Substitutions in a minibinder against a Microbacteriaceae thioredoxin family protein

Target, a thioredoxin family protein from Microbacteriaceae or one domain of it: MATIELLHIAGCPNSELTLVRLQRAVDNAMPSNTLITSTVVDSAETAAQVPFAGSPTILVDGVDLFPTDGRTTDLACRIYHTPNGPAGSPTQQQIEAALAAHG

Starting minibinder, 79 residues: SDEEKEQLVEILFDQSEYQVKYMKKQGKSEEEVMLILTSQLKASFNQINANFGINFSKDELKKIYKEYVKRQMKVYKNN

Predicted complex (target, then binder):
């Protein structure tokens, strides 16, 4: 059973959007008992304990679903490449494809 | 590239507008909110460099910070 975790800064609107998209992607691509855990990154100490690359970061089994060189202990926003240009969240389809490739 | 820079900046400004409202609702002062968000903005330019390979000039950043503070203080005062 895969462990899915969303790392985010409190009050980040793109993290809320990403959680919705992630939940839909998991519902479509993963077993029905797959759970998503949210973790708030609120300090450099917390950011150092997980592979945080800005808010939002999606981990599957402790590994960034969208590999990047942007590992950071700063409380930063993350911007994704999408088919529609830069955006604060990956698309649901990008998440689904990445989950399928993981599995 | 200039078009991509504008898109990236717009994304950051829009995210921050939501966060201003969120932090004000939590009872944070305007000064505290702006301190947190300007620090976050600085860190976010490093993420843009890592993910897009884009650097902003010193003059560009100065203009962006000035506009950012103006916009987000207005959001704070109006909400």
């Amino acid at each position: 059973m895969a462990t899915i975790e969303l790392l985010h800064i409190a009050g980040c609107p793109n993290s809320e959007l990403t959680l919705v998209r992630l939940q839909r992607a998991v519902d479509n691509a993963m077993p029905s008992n797959t759970l998503i855990t949210s973790t708030v990154v609120d300090s450099a100490e917390t950011a150092a304990q997980v592979p945080f690359a800005g808010s939002p970061t999606i981990l599957v089994d402790g590994v960034d679903l969208f590999p990047t060189d942007g590992r950071t202990t700063d409380l930063a926003c993350r911007i994704y490449h999408t088919p529609n240009g830069p955006a604060g969240s990956p698309t649901q389809q990008q998440i689904e494809a990445a989950l399928a490739a993981h599995g | 590239s200039d078009e991509e820079k504008e898109q990236l900046v717009e994304i950051l400004f829009d995210q921050s507008e939501y966060q201003v409202k969120y932090m004000k609702k939590q009872g944070k002062s305007e000064e505290e909110v702006m301190l947190i968000l300007t620090s976050q903005l600085k860190a976010s330019f490093n993420q843009i460099n890592a993910n897009f390979g884009i650097n902003f000039s010193k003059d560009e950043l100065k203009k962006i910070y000035k506009e950012y503070v103006k916009r987000q203080m207005k959001v704070y005062k109006n909400n």

The site consisted mostly of target loops. Binder helix 1 ran from target Pro86 and Ala87, past Ile79 and Cys77, to the Ala10–Pro13 segment. Binder helix 2 lay along the target's Thr68–His81 stretch and also reached its Ala53 and Pro86. All structures and outcomes described here were computed, and none was verified by measurement.

Each variant was made from the current lead, meaning the best design up to that point, and was compared with it. Substitutions, which always refer to the binder, were carried forward only where stated.

Variant 1. A43M replaced a helix 2 alanine that rested against target Asp74 and Ala76. Our calculations indicated that it strongly disfavored complex formation. The methionine touched only Asp74. Helix 1 gained contacts, but binder Ser44 and Gln47 lost their hydrogen bonds to the target backbone at Cys77 and Ala53, respectively. The longer side chain probably wedged helix 2 away from the loops.

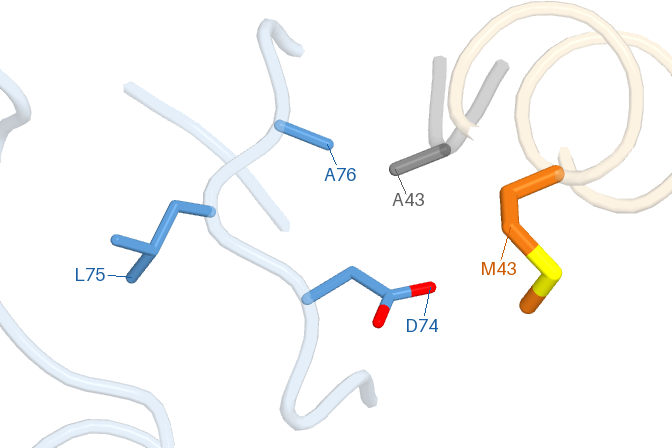
A43M beside target Asp74, Leu75 and Ala76, with the old side chain gray, the new one orange and target residues blue. Each close-up shows one of several predicted models, with close polar atoms joined by dashes; the description keeps to bonds found in a majority of the models.

Variant 2. Q19L/Y22F/Q40N changed both helices. Binder Gln19 had grazed target Ile9–Gly11 and Cys77, while binder Tyr22 lay against target Ala10 and Gly11, and binder Gln40 against target Cys77. The prediction was much poorer binding. The binder could not be placed reliably on the target, so no particular contact or substitution could be blamed.

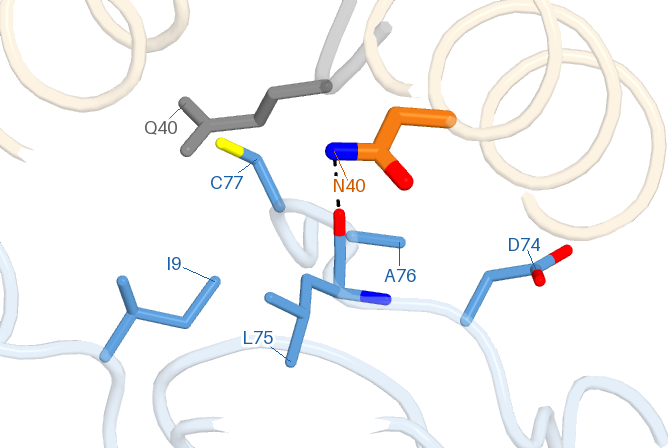
Q40N with target Ile9 and Asp74–Cys77.

Variant 3. Y18H replaced a helix 1 tyrosine that contacted target Gly11 and Pro13. Predicted binding after the substitution was improved, and this variant became the current lead. The histidine kept only the Pro13 contact, and binder Gln15 lost its own contact with that proline. A smaller ring may have fitted this edge of the site more easily, but the contacts did not explain the gain.

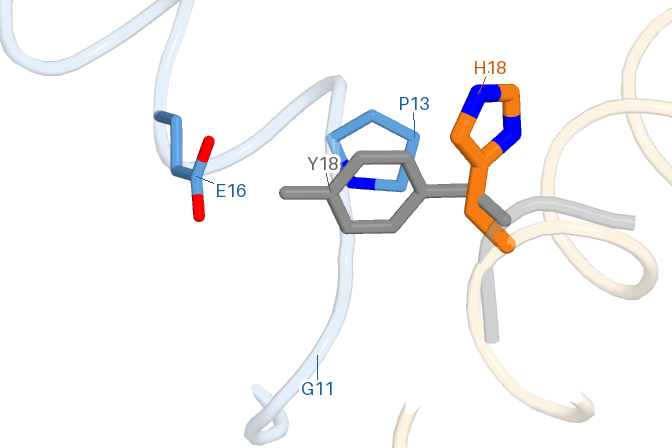
Y18H with target Gly11, Pro13 and Glu16.

Variant 4. Q40I/Q47L/A50K altered helix 2. Binder Gln40 had touched target Cys77, and binder Ala50 had skimmed target Asp69 and Gly70. Binder Gln47 had hydrogen-bonded to the target backbone at Ala53 and Gly70 while lying against Gly70, Thr72 and Ala76. Against the current lead, modelled binding was judged worse. The isoleucine reached target Ile9 and Leu75, and the lysine met Gly70. The leucine preserved the packing at position 47 but could not form the hydrogen bonds, a plausible cost that this combination did not isolate.

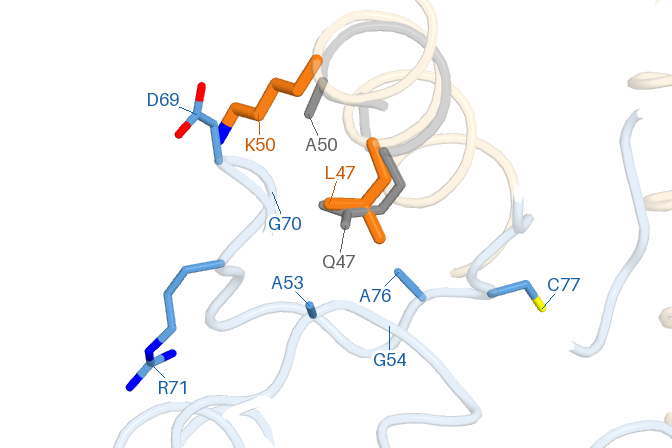
Q47L and A50K with target residues including Ala53, Asp69, Gly70 and Ala76.

Variant 5. Q19E/Q40I/F45L replaced binder Gln19, at the fringe of target Ile9–Cys12; binder Gln40, against target Cys77; and binder Phe45, which had no persistent target contact. The variant was predicted to bind about as well as the current lead. The glutamate met target Gly11 and hydrogen-bonded to the Cys12 backbone, the isoleucine contacted Leu75, and the leucine stayed off the interface. Binder Gln47 lost touch with target Ala76. The new contacts were apparently either worth little or offset by losses.

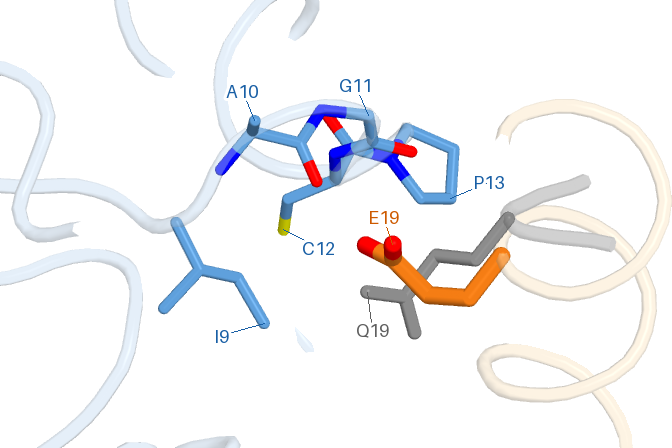
Q19E with the target's Ile9–Pro13 segment.

Variant 6. Y22H/I48A/N51S shortened three side chains. The tyrosine had contacted target Ala10 and Gly11, and the isoleucine target Ile79. The asparagine had hydrogen-bonded to target Thr68 and, through its own backbone, to His81. The computed effect on binding was strongly unfavorable. The histidine kept only Gly11, the alanine made no stable contact, and the serine formed neither bond. Binder Leu8 and Leu12 also lost target Pro86 and Ile79, respectively, suggesting that the hydrophobic cluster had loosened along with its polar anchors.

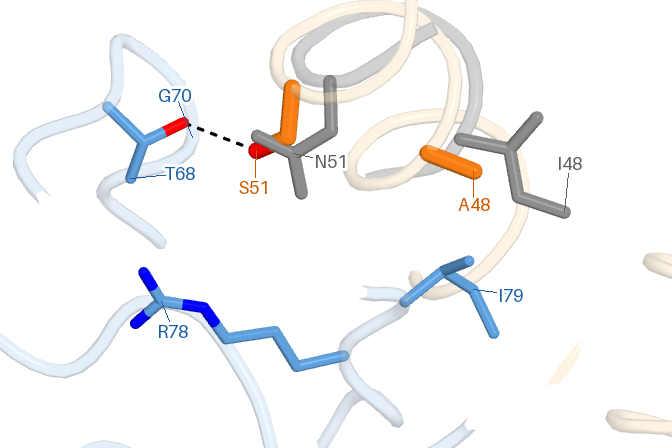
N51S and I48A with target Thr68, Gly70, Arg78 and Ile79.

Variant 7. A43D/S44P/Q47V replaced the alanine next to target Asp74 and Ala76, the serine bonded to the target backbone at Cys77, and the glutamine bonded to it at Ala53 and Gly70. Our calculations indicated that the set strongly disfavored complex formation. No dependable bound arrangement emerged. Each change could have contributed: aspartate may repel target Asp74, proline tends to break helices, and a valine side chain cannot form hydrogen bonds.

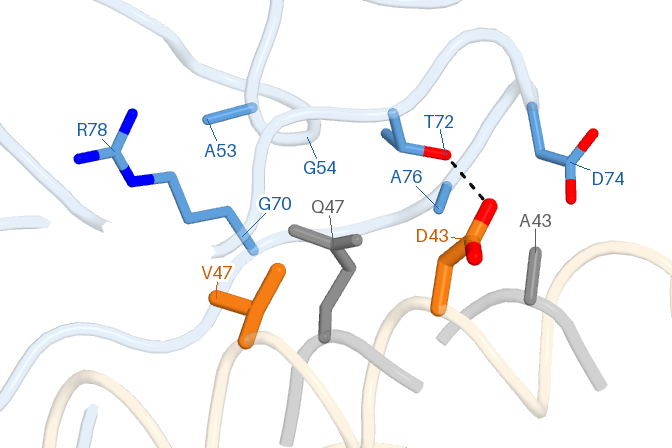
Q47V and A43D with target residues including Ala53, Gly70, Asp74 and Ala76.

Variant 8. Q40F put an aromatic ring in place of the glutamine that touched target Cys77. The net result was poorer predicted binding. The phenylalanine spread over target Ile9, Leu75, Ala76 and Cys77, while binder Gln47 lost contact with target Ala76. Despite its wider reach, the ring may have been too bulky for helix 2 to sit as before.

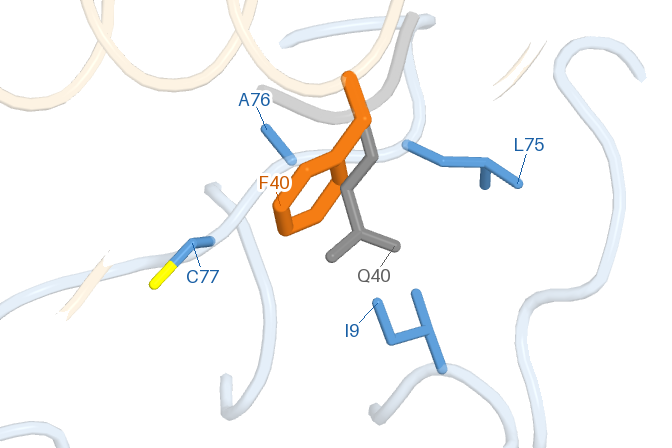
Q40F with target Ile9, Leu75, Ala76 and Cys77.

Variant 9. F52S replaced a helix 2 phenylalanine nestled among target Ile79, His81 and Pro86. After this substitution, predicted binding was greatly reduced. The serine retained only His81. Binder Leu12 also lost target Ile79, and binder Asn51 lost its backbone hydrogen bond to target His81. The ring probably both covered this largely nonpolar patch and held neighboring contacts in place.

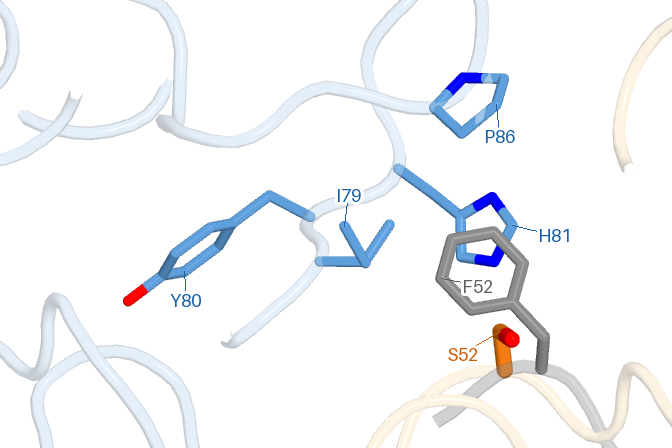
F52S with target Ile79, Tyr80, His81 and Pro86.

Variant 10. Q7E/S39K/Q40I changed binder Gln7, which touched target Pro86 from helix 1; binder Ser39, which had no regular target partner; and binder Gln40, beside target Cys77. Modelled binding was judged better, and the variant became the current lead, retaining Y18H. The glutamate kept the Pro86 contact, the lysine brushed target Leu75, and the isoleucine settled against that leucine. This nonpolar pairing may have helped, but Q40I had also appeared in variants 4 and 5 without a net gain and could not be credited alone.

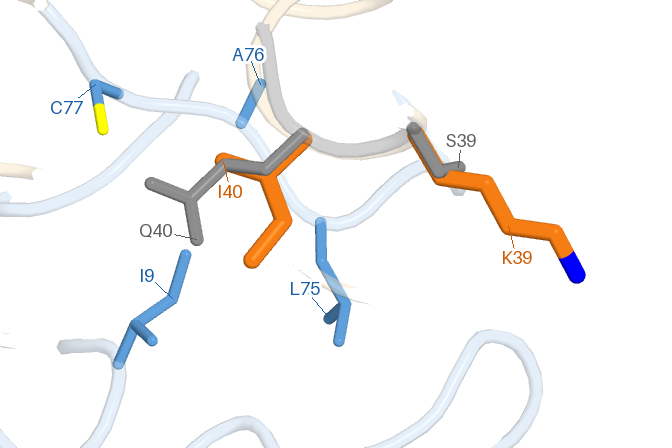
Q40I and S39K with target Ile9, Leu75, Ala76 and Cys77.

Variant 11. Q47L, now on its own, replaced the glutamine that bonded to the target backbone at Ala53 and Gly70 and leaned on Gly70 and Ala76. The variant was predicted to be a weaker binder than the current lead. The leucine contacted target Ala53, Gly70, Thr72 and Ala76 but made no hydrogen bonds. Nonpolar packing apparently did not compensate for depriving those backbone groups of their partner.

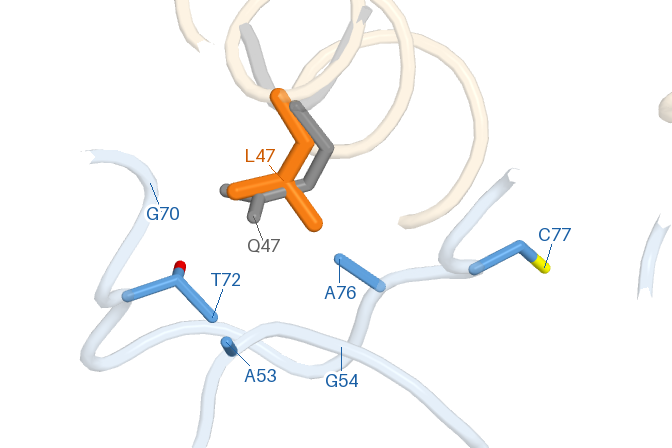
Q47L with target residues including Ala53, Gly70, Thr72 and Ala76.

Variant 12. K58D reversed the charge of a helix 3 residue that made no lasting contact with the target. The computed effect on binding was essentially null. The aspartate likewise stayed clear of the target, and the position was probably too remote for its charge to matter.

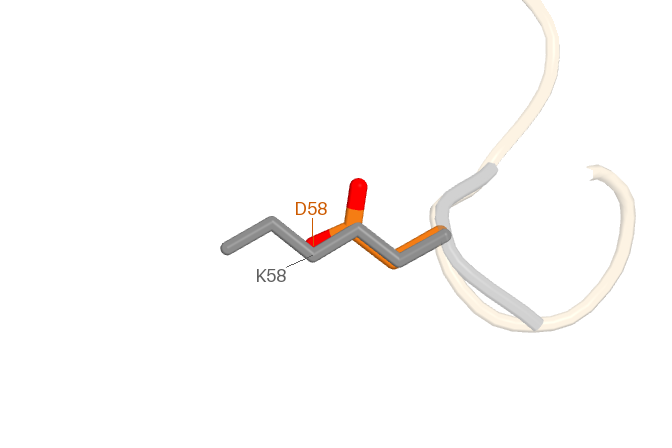
K58D, with no target residue near enough to be drawn.

Variant 13. A50K lengthened a helix 2 residue that only skimmed target Asp69 and Gly70. Our calculations indicated that it disfavored complex formation. The lysine lay against Gly70 but formed no salt bridge with Asp69. Confining a flexible, charged side chain without a partner may have cost more than the contact returned.

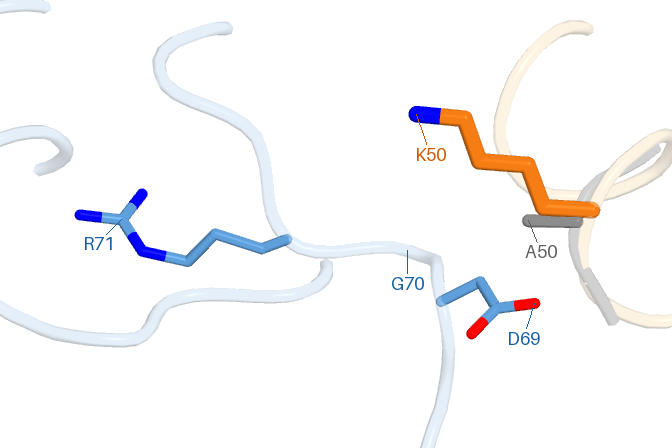
A50K with target Asp69, Gly70 and Arg71.

Variant 14. Q47S put a short polar residue in place of the glutamine that bridged the target backbone at Ala53 and Gly70. The prediction came down to poorer binding. The serine made only glancing contact with target Ala53, Cys77 and Arg78, and both hydrogen bonds disappeared. Taken with Q47L, this suggested that the position needed length as well as polarity.

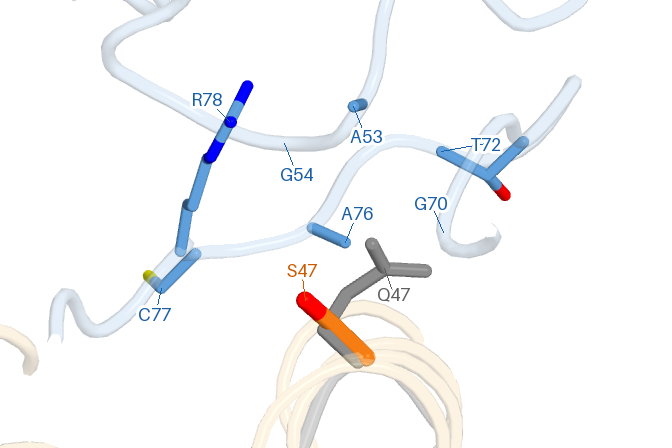
Q47S with target residues including Ala53, Gly70, Cys77 and Arg78.

Variant 15. E6K/Q19E/A50K changed binder Glu6, outside the interface; binder Gln19, lightly touching target Ile9–Gly11 and Cys77; and binder Ala50, at the edge of target Asp69 and Gly70. Predicted binding after these substitutions was reduced. Binder Lys6 found no steady target partner, and binder Glu19 again met target Gly11 and bonded to the Cys12 backbone. Binder Lys50 again rested on target Gly70 and was the likeliest cause, since A50K had been unfavorable alone.

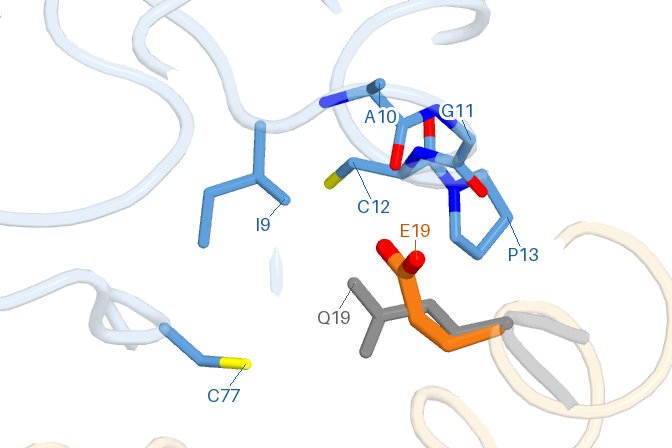
Q19E with target Ile9–Pro13 and Cys77.

Variant 16. Q19N/Q47M/I48W replaced the glutamine bordering target Ile9–Gly11 and Cys77, the glutamine bonded to target Ala53 and Gly70, and the isoleucine against target Ile79. Compared with the current lead, computed binding was judged far worse. The binder's placement was too uncertain to assign contacts. Loss of the amide at position 47 and crowding by tryptophan were plausible causes, but could not be separated from each other or from Q19N.

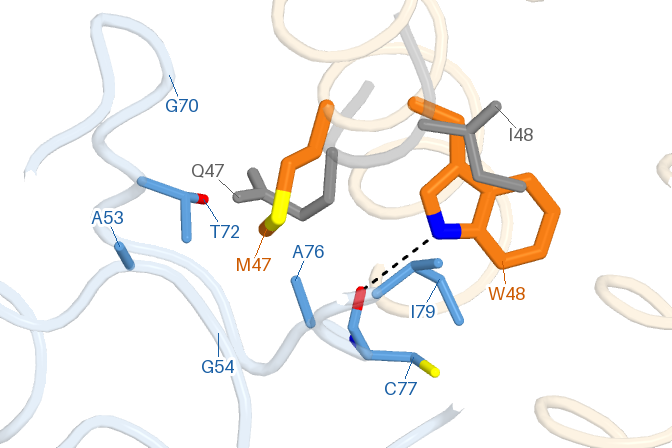
Q47M and I48W with target residues including Ala53, Gly70, Ala76 and Ile79.

Variant 17. Q15A trimmed a helix 1 glutamine that contacted target Cys12 and Cys77 and hydrogen-bonded to Asn14. The variant was predicted to be about as effective a binder as the current lead. The alanine touched only target Pro13, while binder Ile11 gained target Ala87 and binder Ile40 gained target Ala76. Either the glutamine's interactions contributed little, or the added packing made up for them.

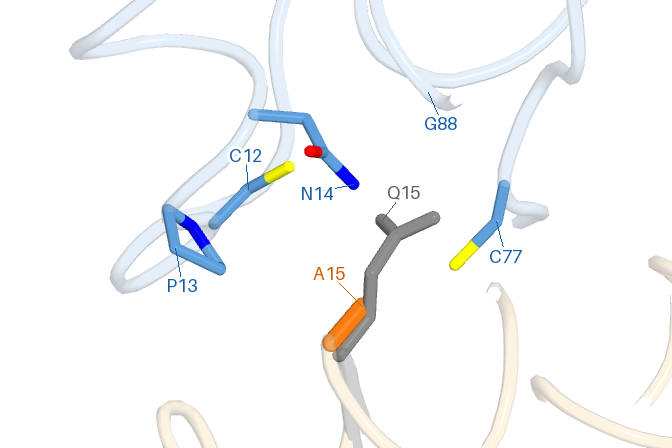
Q15A with target Cys12, Pro13, Asn14, Cys77 and Gly88.

The best design overall was variant 10, which carried Q7E/Y18H/S39K/Q40I. It was predicted to bind better than the starting design, and its interface was modelled with confidence.

Final sequence: SDEEKEELVEILFDQSEHQVKYMKKQGKSEEEVMLILTKILKASFNQINANFGINFSKDELKKIYKEYVKRQMKVYKNN

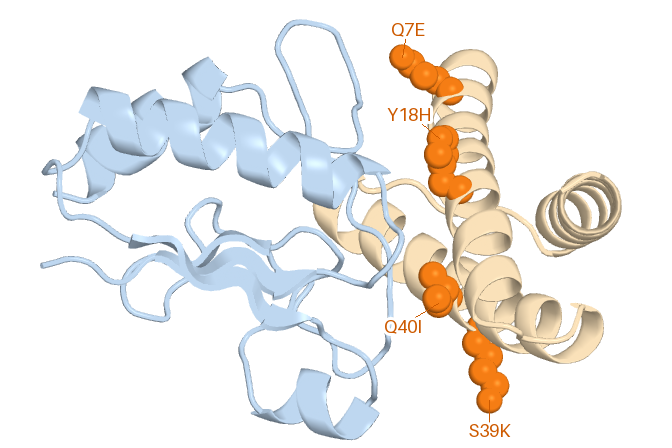
The final complex, with the target pale blue, the binder pale orange and side chains that differ from the start as orange spheres.

The predictions favored a binder that covered the target's nonpolar Ile79 and Pro86 and hydrogen-bonded to the adjoining loops. Binder Leu8, Ile11, Leu12, Ile48 and Phe52 supplied the hydrophobic cover, with the clearest evidence for the large ring at 52. Binder Ser44, Gln47 and Asn51 supplied the loop hydrogen bonds. Of these, only position 47 was varied alone, and its long amide side chain was preferred to both leucine and serine.

Around this core, the predictions favored small alanines at binder positions 43 and 50, histidine over tyrosine at 18, and a medium-sized nonpolar isoleucine at 40 when accompanied by Glu7 and Lys39. Alanine at 15 and aspartate at 58 were tolerated. The calculations argued against bulk at 43, phenylalanine at 40, lysine at 50, and loss of the Gln47 amide or the Phe52 ring. Added contacts alone were a poor guide to predicted binding, particularly when they came at the expense of hydrogen bonds to the target backbone.